The target was a toxin component of a toxin-antitoxin system from Agrobacterium.

Target sequence: MTWKIEYHSDFRTKVADIDPSLRHRIRSFLHEQVAALDDPRKIGANLGNYWRYWESGLRFICDIQDQKRSILVIEIGHLPKKSIAEP

Starting minibinder: SQREQDRRLLSQSAAELRALLRNIPDSKDKLFFMSFILRRLRASNASGATRRRILRVVREALEEFRRNVRATPDEEEDIEEVEELLAEVEAQ

Predicted complex (target, then binder):
């Protein structure tokens, strides 16, 4: 059983400018590891009503919506500012 | 629901929210969550009393962090983000 991943517009804006291979790893982690679990909370840390995930040195805050069986990805932190934009 | 989760986060007492922040063991997670709280507050229609309570708790937590943690350069960037958000939300 697979959870639906939804992305907040702020998240999409933040990841639009990063290295494509890092963006691919982020999407693969969320879709293939987090959303693939029966209980996505299993590999997350609870931060109040939200859940934090960790991948490749990056942090994500998600809202897990049981009624919709969806995971809204709201926030990403610790994005490198310059070295990823290098061609 | 989003409304229920926002209500739970923003309706916590000062003592409860302070404890939540103190109990986050990782410095980067702690700073990241401070920024997140402030963004949720900014997007909300919370009362003036709720805004003052949450702003006080986050400012106190950041001041405590600065007193007790020797910040790395990456952490200094996160601290600057929290400070910018504090100023922005206070101006609203």
């Amino acid at each position: 059983m697979t959870w639906k991943i939804e992305y907040h517009s702020d998240f999409r804006t933040k990841v639009a400018d990063i290295d494509p291979s890092l963006r691919h790893r982020i999407r693969s982690f969320l879709h293939e590891q987090v959303a693939a679990l029966d209980d996505p909370r299993k590999i997350g840390a609870n931060l109040g009503n939200y859940w934090r995930y960790w991948e490749s040195g990056l942090r994500f805050i998600c809202d897990i919506q049981d009624q919709k069986r969806s995971i809204l990805v709201i926030e990403i932190g610790h994005l490198p500012k310059k070295s990823i934009a290098e061609p | 629901s989003q409304r229920e989760q926002d209500r739970r986060l923003l309706s916590q007492s000062a003592a409860e929210l302070r404890a939540l922040l103190r109990n986050i063991p990782d410095s980067k997670d702690k700073l990241f969550f401070m920024s997140f709280i402030l963004r949720r507050l900014r997007a909300s229609n919370a009362s003036g009393a709720t805004r003052r309570r949450i702003l006080r708790v986050v400012r106190e937590a950041l001041e405590e962090f600065r007193r007790n943690v020797r910040a790395t350069p990456d952490e200094e960037e996160d601290i600057e983000e929290v400070e910018e958000l504090l100023a922005e939300v206070e101006a609203q």

All structures and binding changes described here were computed by a predictive model, not measured.

The first trial made Gln5→Ser in the binder's helix 1 and Leu20→Ile in helix 2, a pair predicted to be strongly advantageous. The smaller serine stopped packing against target Asp63 but kept the hydrogen bond, while isoleucine still rested on target Gly48. Binder Gln2 and Asp6 gained hydrogen bonds to target Ser9 and His8, respectively, suggesting that helix 1 sat more snugly. This variant became the incumbent, the design on which further mutations were made.

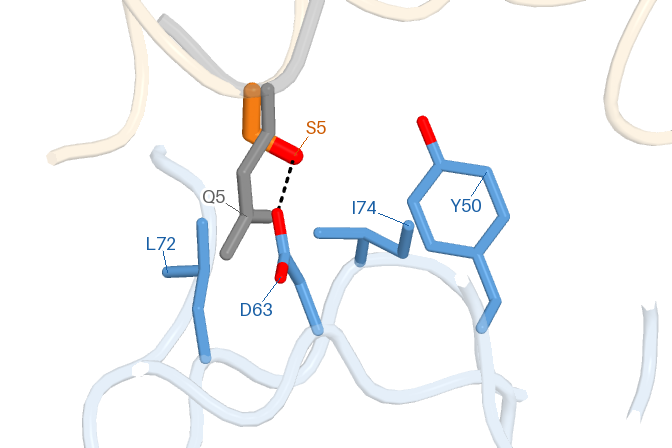
Gln5→Ser, with the old side chain gray, the new one orange, and target Tyr50, Asp63, Leu72 and Ile74 blue. Only one of the repeated predictions is pictured each time, with dashes for its possible hydrogen bonds; the text follows the consensus of the predictions, so the two can differ.

Phe32→Pro in helix 3, with Val82→Tyr in helix 5, was predicted to be severely damaging. The phenylalanine had spanned target Arg59, Ile61, Glu75, Gly77 and Leu79, whereas proline reached only Glu75. Lacking a backbone amide hydrogen, proline may also have strained the helix. Tyr82 lost valine's contact with target Pro80.

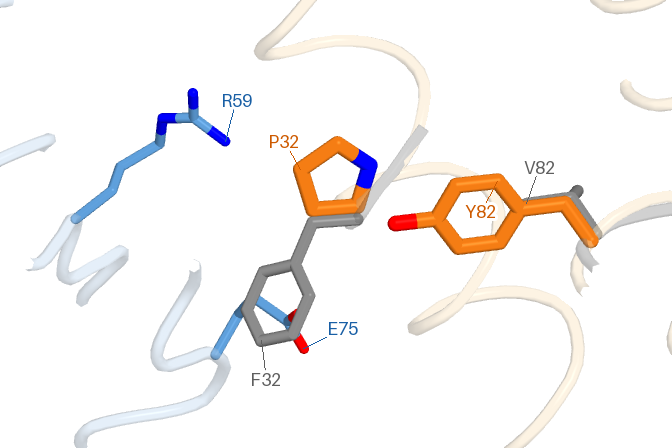
Phe32→Pro and Val82→Tyr, with target Arg59 and Glu75.

Next came Ser1→Tyr at the binder's amino terminus and Arg42→Tyr in helix 3, together predicted to be deleterious. Tyr1 traded a backbone hydrogen bond to target Gln65 for packing against Glu6 and Lys68, and position 42 lost its salt bridge to target Glu86. The binder also shifted, making the cause hard to assign.

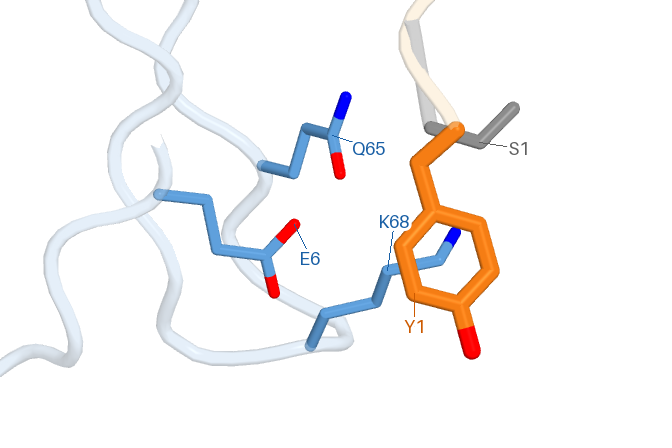
Ser1→Tyr beside target Glu6, Gln65 and Lys68.

Combining Gln2→Glu in helix 1 with Lys28→Gln in helix 3 was predicted to be neutral. Glu2 preserved the hydrogen bonds to target Ser9 and added a salt bridge to Arg12. Gln28 exchanged contact with target Leu79 for a hydrogen bond to Arg59. These new polar contacts brought no net gain, and the incumbent stayed.

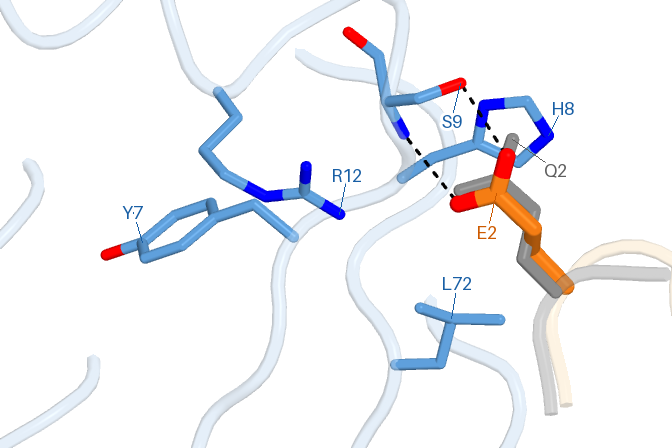
Gln2→Glu among target His8, Ser9, Arg12 and Leu72.

With Gln12→Leu in a binder loop as its partner, Gln2→Glu was predicted to be tolerated, without benefit. Glutamate, similar in shape to glutamine, reproduced its contacts with target His8 and Ser9. Either side chain at position 12 merely grazed target Asn49, so leucine probably had little surface to bury.

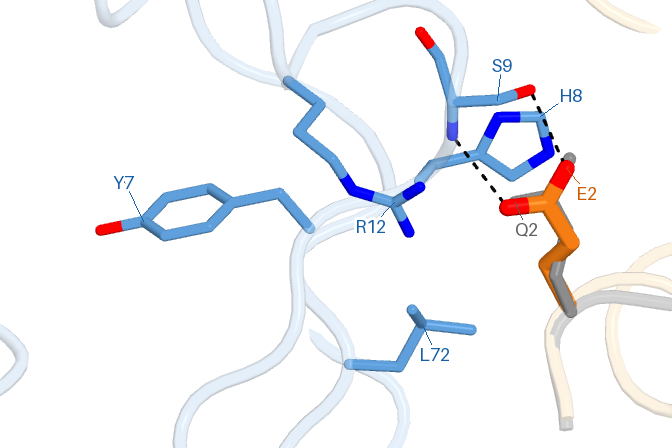
Gln2→Glu near target Tyr7, His8 and Ser9.

The trial of Arg8→His in helix 1 with Lys28→Trp and Phe33→Lys in helix 3 was predicted to be highly deleterious. In the incumbent, Arg8 paired with target Asp63, Lys28 touched target Leu79, and Phe33 lay against target Leu47 and Tyr50. The variant could not be placed reliably, so its contacts were unknown, though a charge facing that hydrophobic patch was a plausible liability.

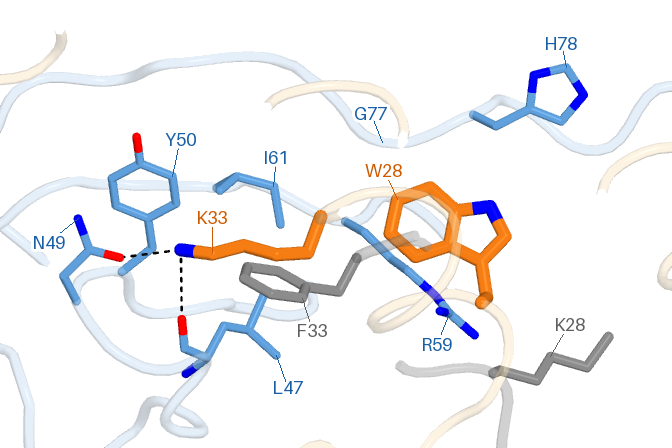
Lys28→Trp and Phe33→Lys, with target Leu47, Tyr50, Arg59 and His78.

Two helix 3 mutations, Phe33→Gly and Phe36→Tyr, were predicted to be very damaging. Glycine left no side chain to cover target Leu47 and Tyr50. In the shifted complex, Tyr36 touched target Tyr50 and Ile74 but lost phenylalanine's contacts with Ile61 and Glu75. The vacated space, glycine's flexibility and the added hydroxyl could each have contributed.

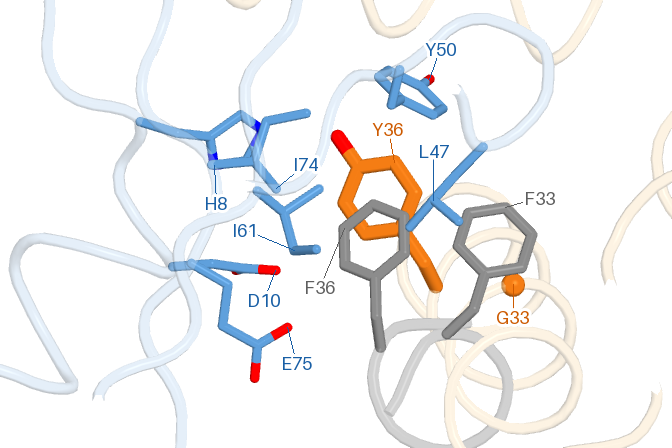
Phe33→Gly and Phe36→Tyr, with target Leu47, Tyr50, Ile61 and Ile74.

Reverting Ile20→Leu while introducing Phe33→Arg was predicted to be damaging. Position 20 still touched target Gly48. Arginine retained the packing against target Leu47 and Tyr50, and hydrogen-bonded to Asn49 and the Leu47 backbone. Its long side chain may have partly replaced the ring, but binder Asp26 lost its salt bridge to target Arg59.

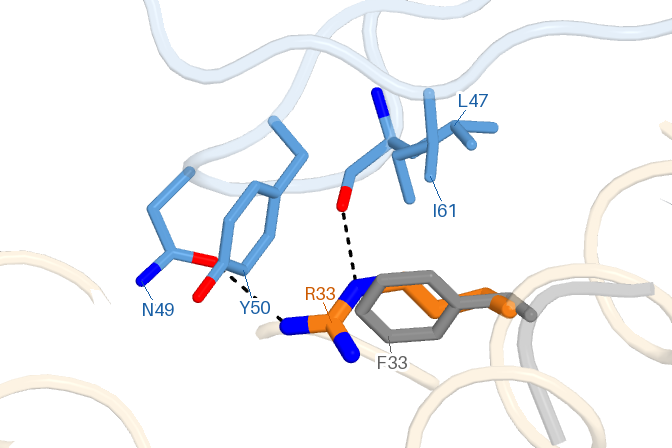
Phe33→Arg among target Leu47, Asn49, Tyr50 and Ile61.

Further along helix 3, Arg39→Tyr and Arg40→Trp were predicted to be severely deleterious. Arg39 had formed a salt bridge with target Glu75, Arg40 another with target Asp10, and both had hydrogen-bonded to the target backbone. No dependable arrangement emerged for the variant, perhaps because neutral aromatic rings could not replace those charge pairs.

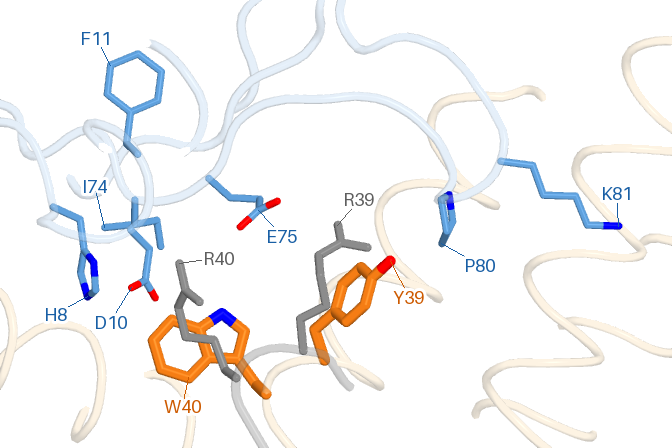
Arg39→Tyr and Arg40→Trp, with target His8, Asp10, Glu75 and Pro80.

The predicted effect of Arg8→Tyr plus Gln12→Lys was neutral. Tyr8 gave up the salt bridge to target Asp63 and leaned on target Asn49, to which Lys12 now hydrogen-bonded. Either that bridge mattered little or the new contacts compensated for it.

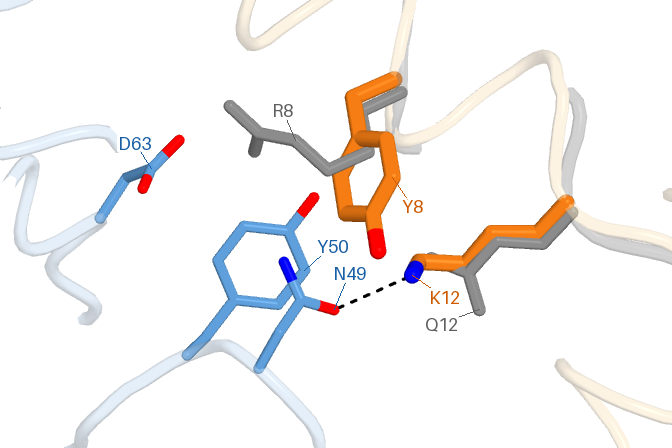
Arg8→Tyr and Gln12→Lys near target Asn49, Tyr50 and Asp63.

Together, Gln2→Glu, Lys28→Ser and Phe33→Met were predicted to be tolerated, leaving the incumbent in place. The binder moved, with Glu2 still bonded to target Ser9 and Ser28 leaving target Leu79 to hydrogen-bond with Arg59 and Glu86. Met33 held target Tyr50 but not Leu47, suggesting that a flexible hydrophobic side chain could stand in for the ring in this setting.

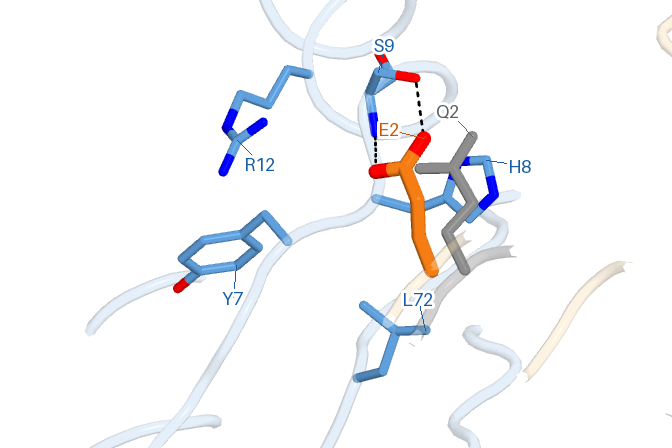
Gln2→Glu beside target His8, Ser9 and Leu72.

Gln2→Thr and Asp6→Gln in helix 1, joined by Glu84→Tyr in helix 5, were predicted to be neutral. Thr2 lost the hydrogen bonds to target Ser9, Gln6 lost the one to target His8, and position 84 made no lasting contact before or after. New hydrogen bonds between binder Ser5 and target Tyr50 may have offset the losses.

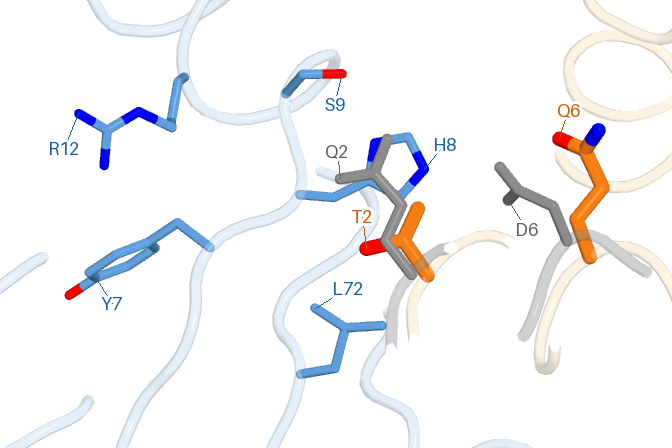
Gln2→Thr and Asp6→Gln near target His8, Ser9 and Arg12.

A trial pairing Phe33→Trp with Arg42→Leu was predicted to be deleterious. The larger ring touched target Leu47 but no longer Tyr50, while leucine could not maintain the salt bridge to target Glu86. A poorer aromatic fit, the missing charge, or both could explain the result.

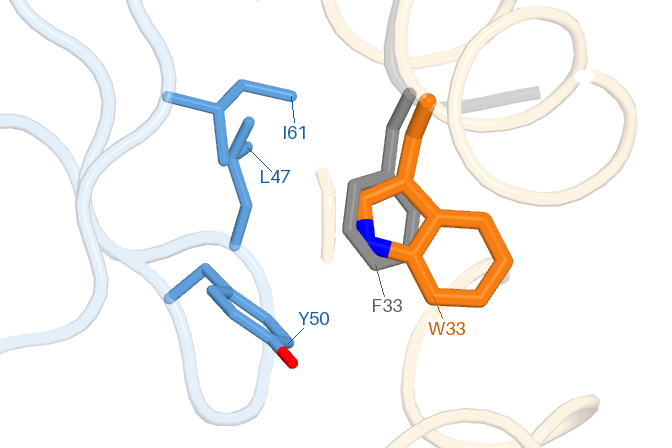
Phe33→Trp with target Leu47, Tyr50 and Ile61.

Lys28→Ser and Ser35→Arg, both in helix 3, were predicted to be beneficial. Where lysine had rested against target Leu79, serine hydrogen-bonded to target Arg59 through both backbone and side chain. Position 35 went from brushing target Pro80 to having no stable contact. Nearby, binder Asp29 gained packing with target Leu47, and binder Phe32 with target Arg52, so the benefit may have come from several local adjustments. Both mutations entered the incumbent.

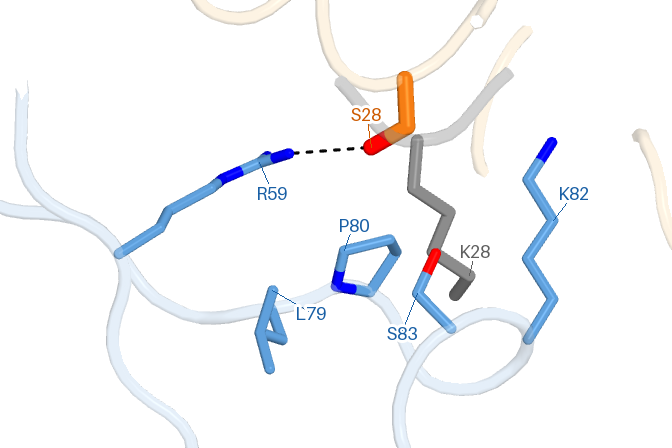
Lys28→Ser with target Arg59, Leu79 and Pro80.

On this background, Ser1→Gln with Arg40→Leu was predicted to be strongly damaging. Gln1 touched target Lys68 instead of bonding to Gln65. Leu40 lost both the salt bridge to target Asp10 and the hydrogen bond to His8, probably the greater cost, since a shorter nonpolar side chain could supply neither.

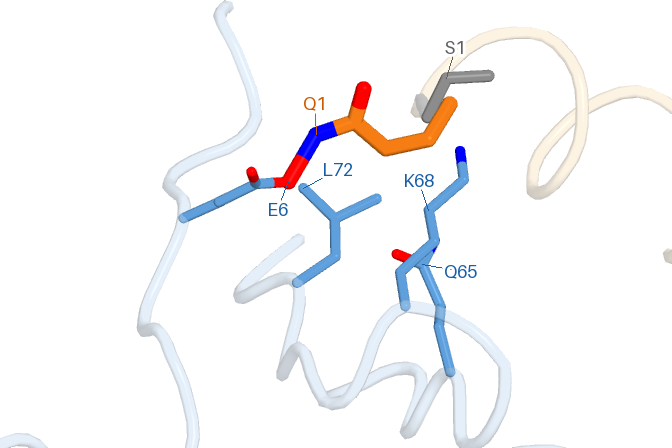
Ser1→Gln near target Glu6, Gln65, Lys68 and Leu72.

For Phe32→Leu with Arg40→Gln, the predicted effect was highly deleterious. Leucine kept contact with target Arg59 and Ile61 but fell short of Arg52, Glu75, Ile76 and Gly77. Glutamine only skimmed target His8 and Asp10. Keeping one position hydrophobic and the other polar was apparently insufficient without the original reach and charge.

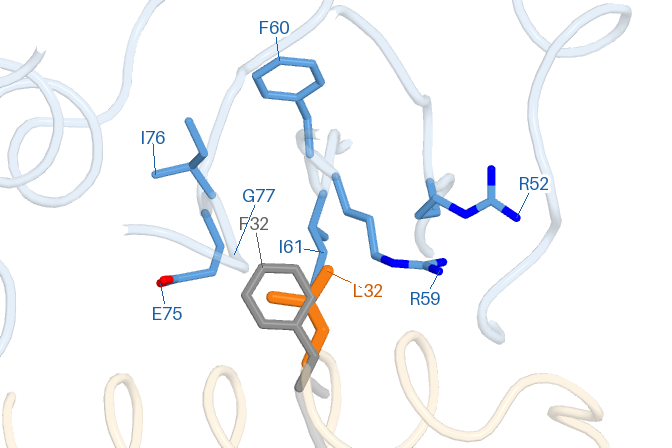
Phe32→Leu among target Arg52, Arg59, Ile61 and Glu75.

Ser1→Leu and Phe33→Glu were predicted to be severely damaging. Leu1 kept the backbone bond to target Gln65 and added packing against Glu6, Lys68, Ser70 and Leu72. Glu33, however, hardly engaged target Leu47 and Tyr50. A carboxylate facing this hydrophobic surface likely outweighed anything gained at the terminus.

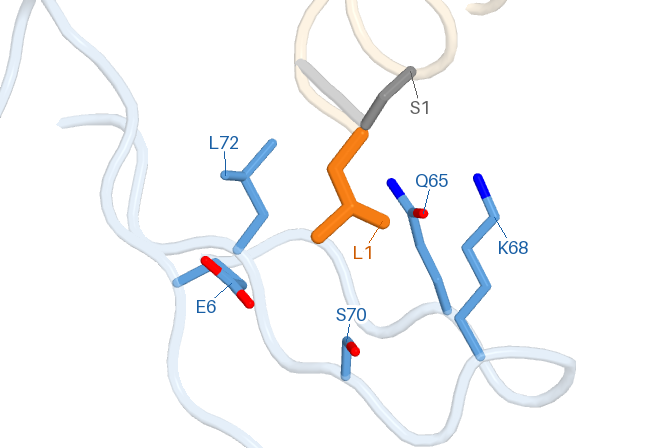
Ser1→Leu with target Glu6, Gln65, Lys68, Ser70 and Leu72.

The combination of Gln2→Glu, Ser28→Lys and Arg35→Ile was predicted to be advantageous and became the incumbent. Glu2 kept its bonds to target Ser9 and added packing with Leu72. The restored Lys28 lay against target Arg59 instead of hydrogen-bonding to it, and binder Asp29 gained a salt bridge to that arginine. Ile35, like Arg35, made no persistent contact. Because Glu2 had appeared in neutral variants and Ser28 in a beneficial one, the contacts pointed to no single cause.

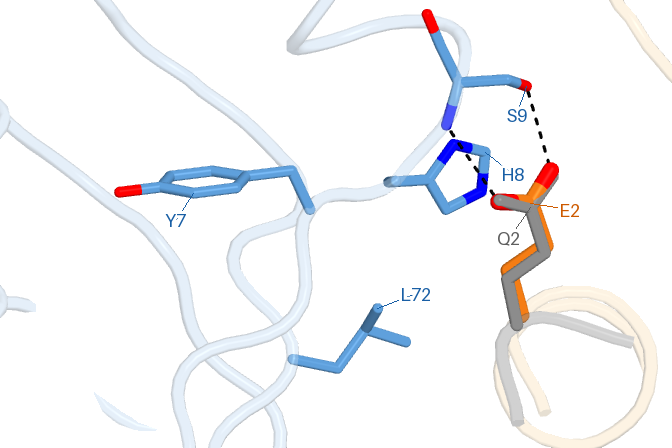
Gln2→Glu with target Tyr7, His8, Ser9 and Leu72.

That incumbent was the best design overall. Relative to the start it carried Gln2→Glu, Gln5→Ser, Leu20→Ile and Ser35→Ile, a set predicted to be strongly beneficial, with a confidently modelled interface.

Final sequence: SERESDRRLLSQSAAELRAILRNIPDSKDKLFFMIFILRRLRASNASGATRRRILRVVREALEEFRRNVRATPDEEEDIEEVEELLAEVEAQ

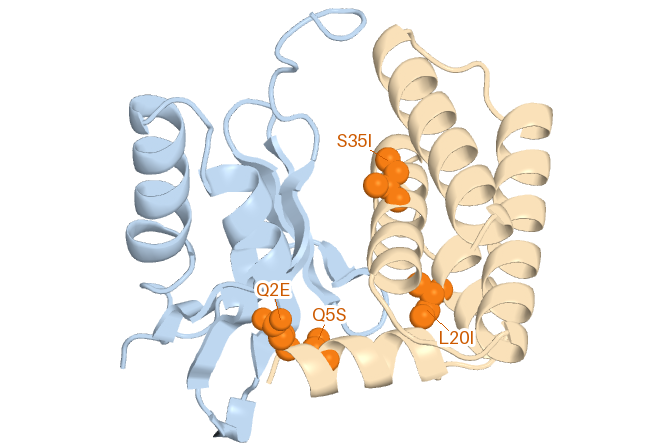
The final complex, with the target pale blue, the binder pale orange and side chains that differ from the start as orange spheres.

Against this target, the predictions favored a helix 3 that laid Phe32 and Phe36 over the target strands around Ile61 and Glu75, with Phe33 against target Leu47. Methionine was tolerated at position 33, whereas variants with glycine, tryptophan or a charge there fared worse. Around this hydrophobic center, the preferred designs matched charges: binder Asp29 with target Arg52 and Arg59, binder Arg39 with target Glu75, and binder Arg40 with target Asp10. They also carried a small polar Ser5 against target Asp63, introduced alongside Ile20, while binder positions 2, 8, 12 and 28 accepted alternatives. Although mutations were always tested in groups, the predictions argued against shrinking Phe32, putting a charge at position 33, or removing the positive charge of Arg40 or Arg42.